# A nanobody against a Burkholderia PRC-barrel protein

The target is a PRC-barrel domain-containing protein from Burkholderia, and the sequence used may be one domain of it. The site combines a β-strand with the short helix that follows it and another helix nearby.

Target sequence: MNAPTEQRLAATEAEIAHIEELSMHLIGGLVKIILTDVADGEVVGIANGLDRTVVGDGLLATVTVTTLDKNRVTLNLLDIEKVESAFLEHRSAFVAAGLLDLSGSSTVH

Starting nanobody (VHH): EVQLVESGGGLVQPGGSLRLSCAASGRTLSYYSTAWYRQAPGKGRELVAGIYSSGSTYYADSVKGRFTISRDNAKNTLYLQMNSLRPEDTAVYYCAAEGPTYDIRTGRYSDGDLYWGQGTLVTVSS

Co-folded model of the target and the binder:
């Protein structure tokens, strides 16, 4: 596996707090991710890989998102402005694509 | 846990207007992403319009410019204003809410319970 093309590290208290806030919304869900400093920059998909690695005094935090076309996109959390649950907007498309199964999605038996 | 009750459906002529309401009890709707879905006879449920917990709204292409979703937090009610109604808008309209799910192992929210109302029928016909 190759390293991401850009490995920016979070080092300030503000950057680490931002990563922690984003991480609260990135576990196991169908999300809309709004990118910083990118016009119309959004990624919609299933967040299925959150990786946090301490490198020296900094934190490398990335998320892997499976998009509707079944591609995987890896994003640095420092590139993310905010995350929202996109389940109600996009559930039907992701179910039709075979990426989401609603039969057990809301409860564990 | 939230309970959702739709009202405001009825029979209306093409070009007419209706306002649907979805009254919530049990929990405050502002913590949820909420949406209207509809189901025409013989078809699956389809998205009509939604509002994220943040307040951002989105619409199906077929209703853009004709329908407006809104939320009144003081009344704990979601609304759908439907203008310029067409026969193809005939359906049972459902209110839905997606609550945050909480993963106690990590102290974080994840996708979770999805709540639906019982539906309200809208018929657009001459």
């Amino acid at each position: 596996m190759n390293a991401p093309t850009e490995q920016r590290l979070a080092a300030t208290e503000a950057e680490i707090a931002h990563i922690e806030e984003l991480s609260m919304h990135l576990i196991g869900g169908l999300v809309k991710i709004i990118l910083t400093d990118v016009a119309d920059g959004e990624v919609v998909g299933i967040a299925n890989g959150l990786d946090r690695t301490v490198v020296g005094d900094g934190l490398l935090a990335t998320v892997t998102v499976t998009t509707l076309d079944k591609n995987r996109v890896t994003l640095n959390l420092l590139d993310i402005e905010k995350v929202e649950s996109a389940f109600l907007e996009h559930r039907s498309a992701f179910v039709a694509a075979g990426l989401l199964d609603l039969s057990g999605s809301s409860t564990v038996h | 846990e939230v309970q959702l009750v739709e009202s405001g459906g009825g029979l209306v002529q093409p070009g007419g207007s209706l306002r649907l309401s979805c009254a919530a009890s049990g929990r405050t709707l502002s913590y949820y992403s909420t949406a209207w879905y509809r189901q025409a006879p013989g078809k699956g449920r389809e998205l009509v319009a939604g509002i994220y917990s943040s307040g951002s709204t989105y619409y199906a292409d077929s209703v853009k410019g004709r329908f407006t979703i809104s939320r009144d937090n003081a009344k704990n009610t979601l609304y759908l204003q439907m203008n310029s109604l067409r026969p193809e808008d005939t359906a049972v309209y459902y209110c839905a809410a997606e609550g945050p799910t909480y993963d106690i192992r990590t102290g974080r929210y994840s996708d979770g319970d999805l709540y639906w109302g019982q539906g309200t029928l809208v018929t657009v016909s001459s």

All structures and binding effects described here are computed predictions, not measurements. Numbering runs sequentially along each chain and follows no antibody scheme. Each variant is made from, and compared with, the best design so far, called the parent sequence.

At the start, binder A35, Y37, E98 and L114 gather around target L88, while CDR2 meets target E84 and E89.

## CDR2 and the surface around target L88

The first variant combines T34I, Y52N, S110F and L114I. In the parent sequence, CDR2's Y52 lies across target K32, E84, S85, A86 and E89 and hydrogen-bonds to E89, while CDR1's T34 grazes target L88. In CDR3, L114 rests against target F87 and L88, and S110 has no stable partner. As a result of these mutations, predicted affinity decreases. The binder can no longer be placed reliably. Losing the broad tyrosine ring is a plausible cause, though this variant cannot separate it from the other changes.

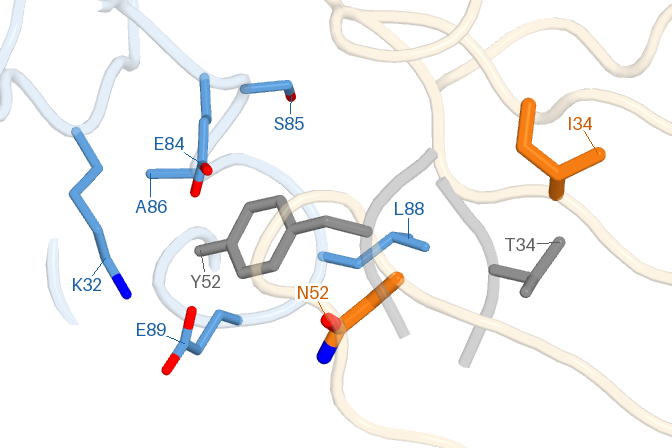
Binder Y52N and T34I, with old side chains in gray, new ones in orange, and target K32, E84, L88 and E89 among the residues in blue. Each close-up shows one of several predicted models, with close polar atoms joined by dashes; a bond that most other predictions lack is treated as absent in the text.

S54I replaces a CDR2 serine that hydrogen-bonds to target E84. The mutation is predicted to be highly unfavorable for binding. No dependable complex emerges, probably because isoleucine removes the hydroxyl and puts a branched hydrocarbon beside a carboxylate.

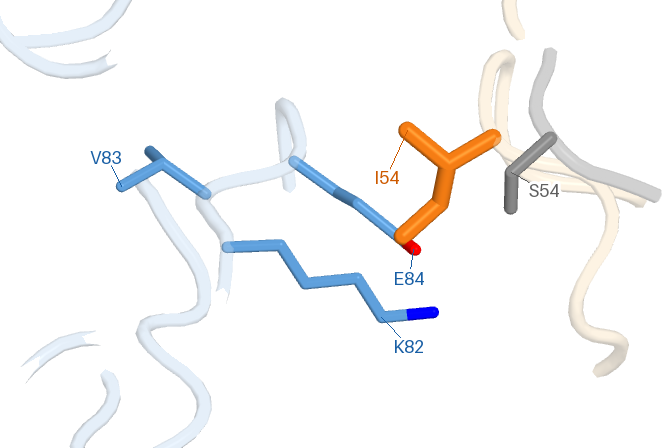
Binder S54I, overlaid on the parent pose beside target K82, V83 and E84.

Next come S56R in CDR2 and Y109A, D113E and L114W in CDR3. Of the original residues, only L114 has steady contacts, with target F87 and L88. In the model, the set renders the binder less potent at binding the target. Its placement is uncertain; tryptophan may be too bulky here, but no single mutation can be blamed.

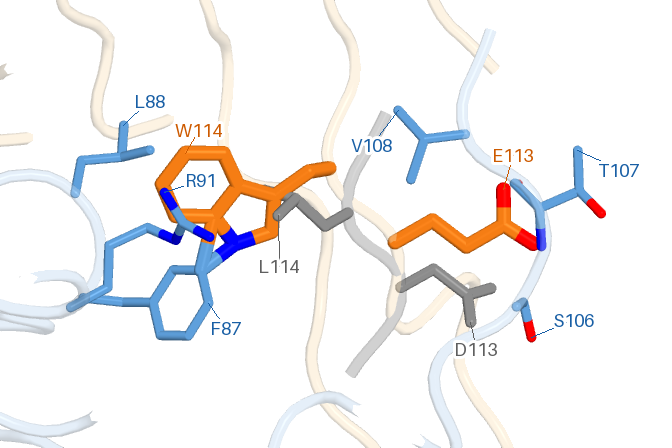
Binder L114W and D113E near target F87, L88, R91 and T107.

A35W, A97I, R108F and D113Q arrive together. Binder A35, in CDR1, sits against target L88. In CDR3, A97 brushes that same leucine, R108 leans on target M24, and D113 has no regular partner. This combination is expected to weaken the complex greatly. There is no trustworthy geometry to inspect, but enlarging both alanines could fill the space that target L88 occupies.

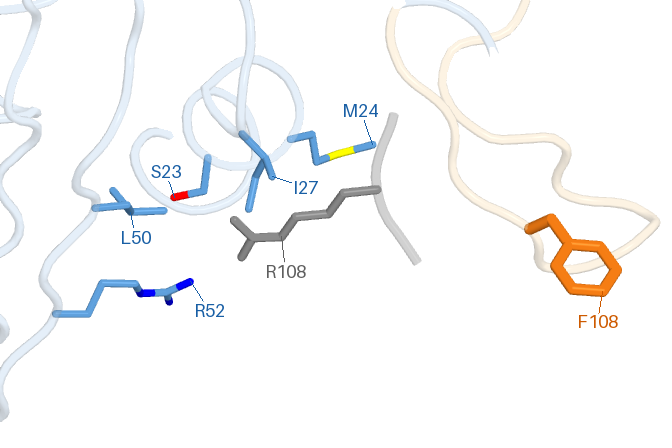
Binder R108F, superimposed on the parent pose near target S23, M24 and I27.

L114Y puts an aromatic side chain in place of the CDR3 leucine touching target F87 and L88. With L114Y, the binder's predicted hold on the target is essentially unchanged. The binder shifts, and Y114 makes a backbone hydrogen bond with target T107, perhaps offsetting the lost packing. The parent sequence keeps its leucine.

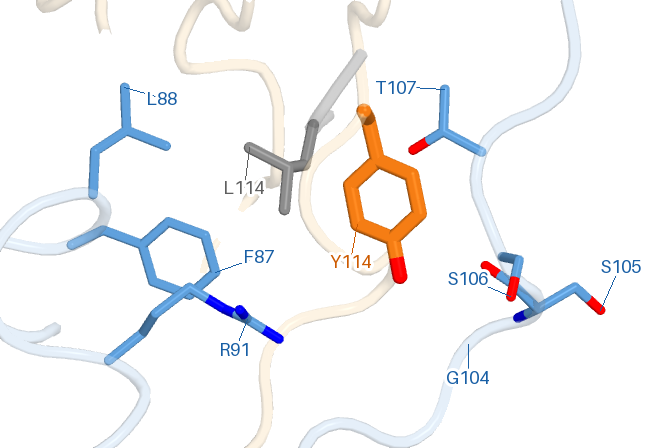
Binder L114Y with target F87, L88, R91 and G104 through T107.

Another variant joins A35V with R108K, D111N and G112P. Binder A35 contacts target L88 and binder R108 contacts target M24, while CDR3's D111 and G112 make no lasting contact. As a result of these mutations, computed affinity falls sharply. The binding mode is unresolved. Valine might crowd target L88, or proline might restrict a loop that needs glycine's flexibility.

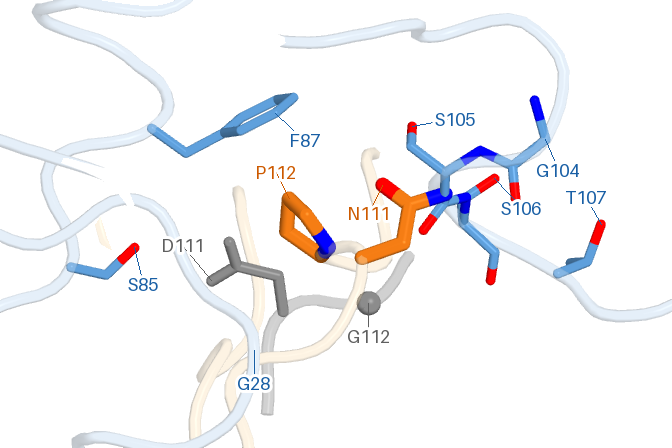
Binder D111N and G112P, laid over the parent pose near target S85, F87 and G104 through T107.

Y52L exchanges the CDR2 ring that spans target K32, E84, S85 and A86 and hydrogen-bonds to target E89. It is predicted to be unfavorable for binding. As with the variant carrying asparagine here, no convincing pose is found. Neither replacement offers a flat ring with a hydroxyl at its tip, which is probably what this surface suits.

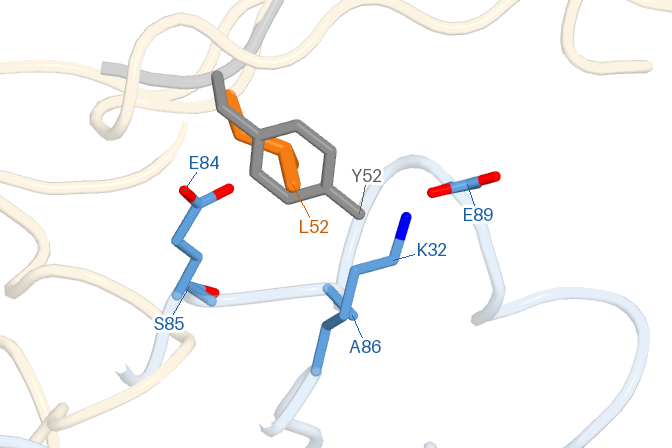
Binder Y52L, overlaid on the parent pose with target K32, E84, S85, A86 and E89.

S56N alters a CDR2 serine with no consistent target contact. In the prediction, it renders the binder less potent at binding the target. The complex becomes ill-defined, and the contacts do not explain why.

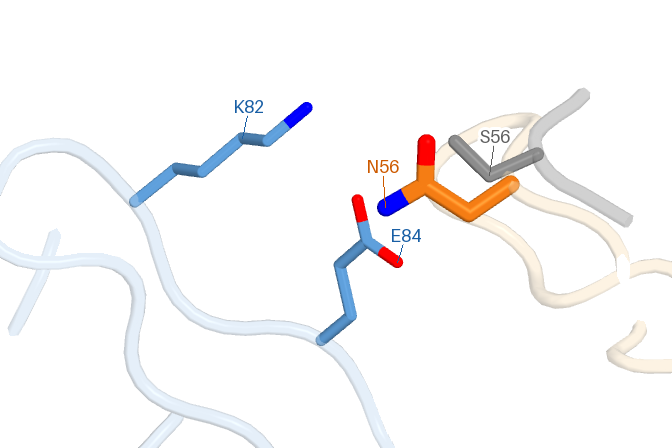
Binder S56N, set onto the parent pose near target K82 and E84.

## CDR3, binder position 58 and the target helices

Y109R replaces a CDR3 tyrosine that has no steady partner on the target. The mutation is expected to strengthen the complex. The pose adjusts: R109 only grazes target I27, but binder Y102 now settles against target M24. The benefit may come from repositioning the loop, or from adding positive charge near an acidic surface. Y109R enters the parent sequence.

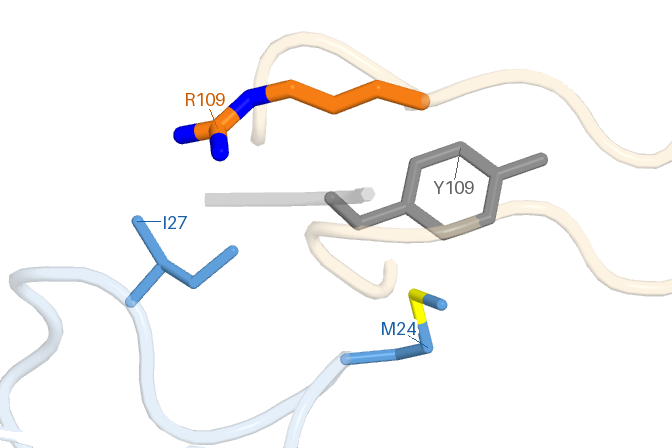
Binder Y109R beside target M24 and I27.

Y58F removes the hydroxyl from a CDR2 tyrosine that lies against target E89 and hydrogen-bonds to its backbone. With Y58F, the modelled hold on the target loosens. The binder has no well-defined position, suggesting that the hydrogen bond matters in this parent sequence.

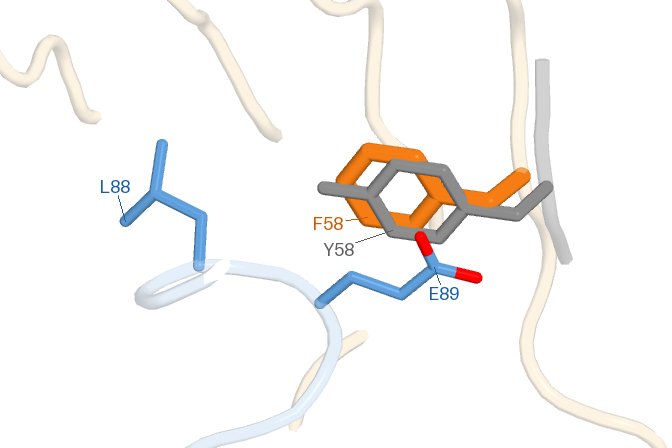
Binder Y58F next to target L88 and E89.

L114F swaps the CDR3 leucine against target F87 and L88 for a phenylalanine. As a result, predicted affinity decreases. F114 keeps both partners, but the binder moves, separating its Y37 from target R91 and its Y102 from target M24. The ring seems to fit at the expense of contacts elsewhere.

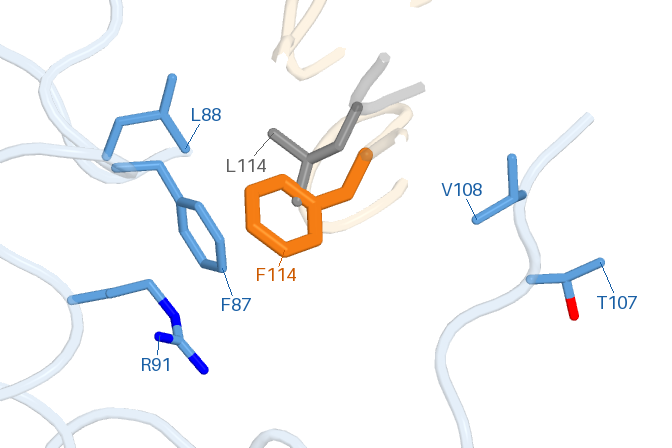
Binder L114F among target F87, L88, R91, T107 and V108.

S33T, Y58F, T101S and Y102F span all three CDRs. Binder S33 hydrogen-bonds to the backbone of target S85, and binder Y58 to that of target E89. In CDR3, T101 skims target H25 and Y102 rests on target M24. Together the mutations are predicted to be favorable for binding, and all four join the parent sequence.

In the shifted pose, T33 keeps its hydrogen bond and reaches target L88, while F58 contacts target L88 and E89. Binder S101 and F102 have no steady partners, but binder Y37 gains packing against target L88, and binder P100 against target H25. Better enclosure of the leucine may explain the gain. Since Y58F alone was detrimental, its effect appears to depend on its companions, none of which can be credited individually.

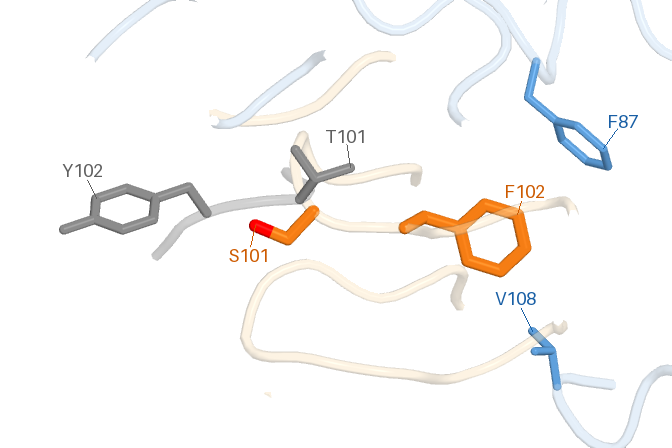
Binder Y102F and T101S, with the old binder laid onto the new pose and target F87 and V108 drawn.

L114Y is now made in this background, where the leucine contacts only target F87. It renders the binder less potent at binding the target, as modelled. Y114 still touches F87, but the pose moves and binder P100 leaves target H25. A mutation that was neutral earlier may cost something here because it disturbs a newly acquired contact.

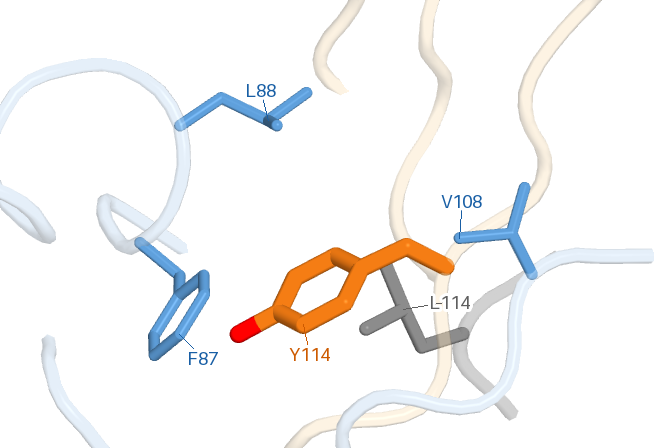
Binder L114Y alongside target F87, L88 and V108.

F58E puts a carboxylate in place of the CDR2 ring lying against target L88 and E89. It is expected to weaken the complex severely. No reliable arrangement is obtained; glutamate probably both sacrifices nonpolar packing and repels target E89.

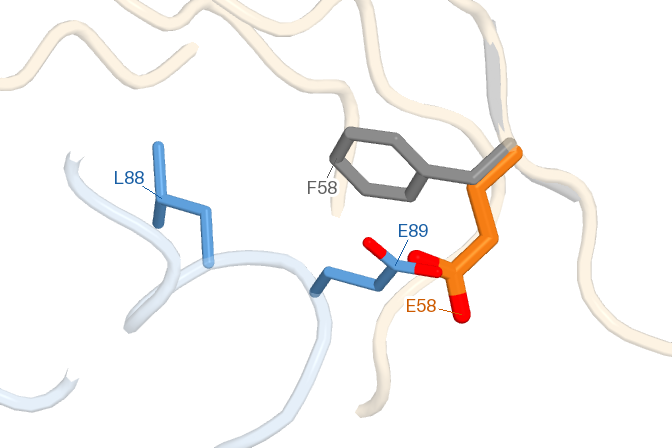
Binder F58E, superimposed on the parent pose at target L88 and E89.

F58S replaces that same ring with a small, neutral side chain. With F58S, the predicted hold on the target loosens greatly. Again the binder cannot be positioned with confidence. Serine brings no charge, so losing the ring looks sufficient to do the damage.

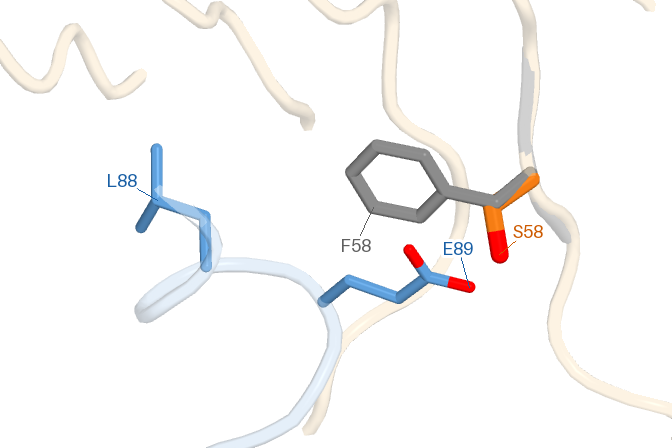
Binder F58S, overlaid on the parent pose at target L88 and E89.

## CDR3 near target H25 and S85

P100W changes the CDR3 proline resting against target H25. As a result, computed affinity decreases. The binder shifts, and the tryptophan finds no stable partner. Proline's compact ring and constrained backbone may both help to seat the loop.

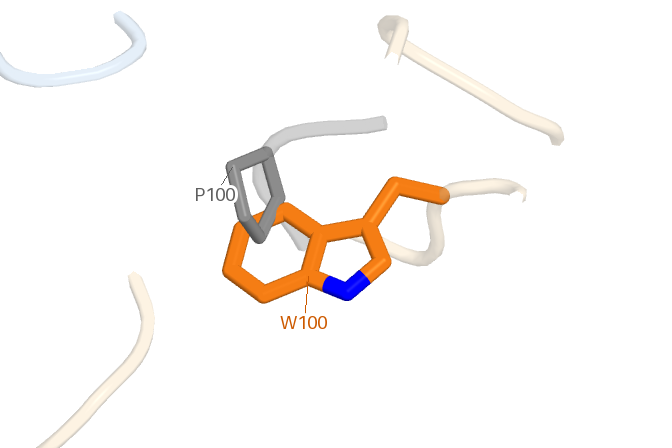
Binder P100W, with the old binder laid onto the new pose and no target residue close enough to draw.

E98D shortens a CDR3 glutamate that contacts target S85, F87 and L88 and hydrogen-bonds to the backbone of F87 and L88. The mutation is predicted to be highly favorable for binding, and it is carried forward. D98 hydrogen-bonds to target S85 and stays against S85 and L88. Binder T33 gains packing with target S85, and binder F102 with target E21, although binder L114 leaves target F87 and binder D103 approaches the like-charged target E81. Since the charge at position 98 is unchanged, reach is the likely explanation: a shorter side chain may let CDR3 settle closer to the target strand.

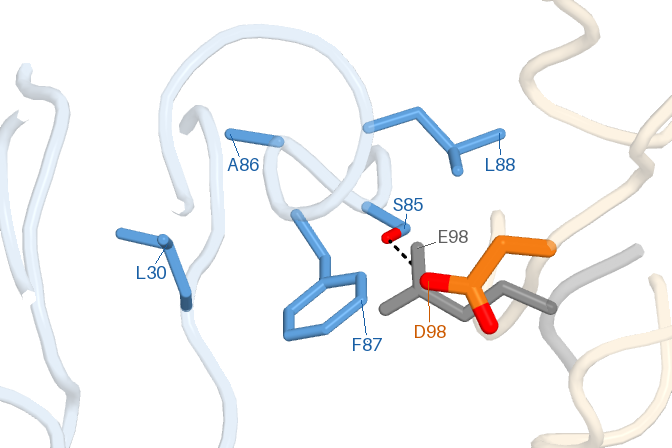
Binder E98D with target L30, S85, A86, F87 and L88.

F58S, D98T, S101P and F102Y are made together. Binder F58 contacts target L88 and E89, binder D98 engages target S85 and L88, and binder S101 brushes target V83 and E84. Binder F102 lies against target E21 and L22 and pairs its backbone with target V83. The set is predicted to render the binder far less potent at binding the target. No credible pose remains. F58S was already very costly alone and may suffice, though losing the aspartate or adding proline beside the target strand could contribute.

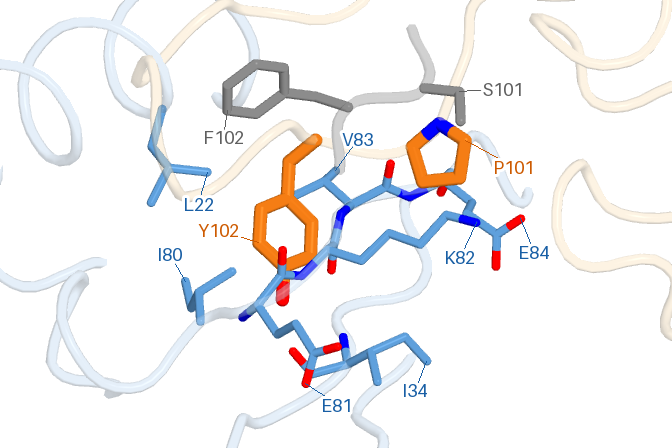
Binder F102Y and S101P, laid over the parent pose near target L22, I34 and I80 through E84.

## The whole interface

The best design is the E98D variant, which also carries S33T, Y58F, T101S, Y102F and Y109R. It is predicted to bind far better than the starting nanobody, with moderate confidence in the modelled interface.

Final sequence: EVQLVESGGGLVQPGGSLRLSCAASGRTLSYYTTAWYRQAPGKGRELVAGIYSSGSTFYADSVKGRFTISRDNAKNTLYLQMNSLRPEDTAVYYCAADGPSFDIRTGRRSDGDLYWGQGTLVTVSS

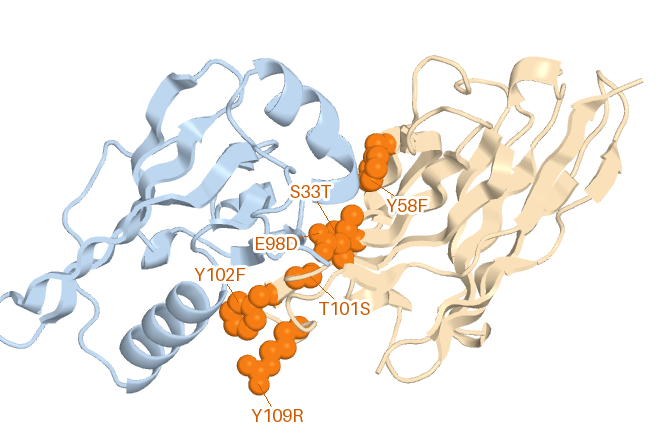
The final complex, with the target in pale blue, the binder in pale orange and side chains that differ from the start as orange spheres.

The predictions favor a binder that encloses target L88 and runs CDR3 along the neighboring strand. Binder A35, Y37, F58, A96 and D98 surround the leucine, combining small side chains with aromatic walls. Binder P100, F102 and I104 form backbone hydrogen bonds with target S85, V83 and E81, respectively, while also packing against the helix bearing target H18, E21, L22 and H25. Positive charge suits the acidic residues there, with binder R105 forming a salt bridge to target E81 and binder R109 to target E21.

On the binder, the best-supported preferences are a short acidic side chain at 98, arginine at 109, proline at 100, tyrosine at 52, serines at 54 and 56, and an aromatic ring at 58, whose need for a hydroxyl depends on context. The predictions argue against removing the rings at 52 or 58, placing a bulky hydrophobe at 54, or enlarging L114 to an aromatic residue. More tentatively, since those mutations came only in groups, they favor keeping binder A35 small to leave room for target L88.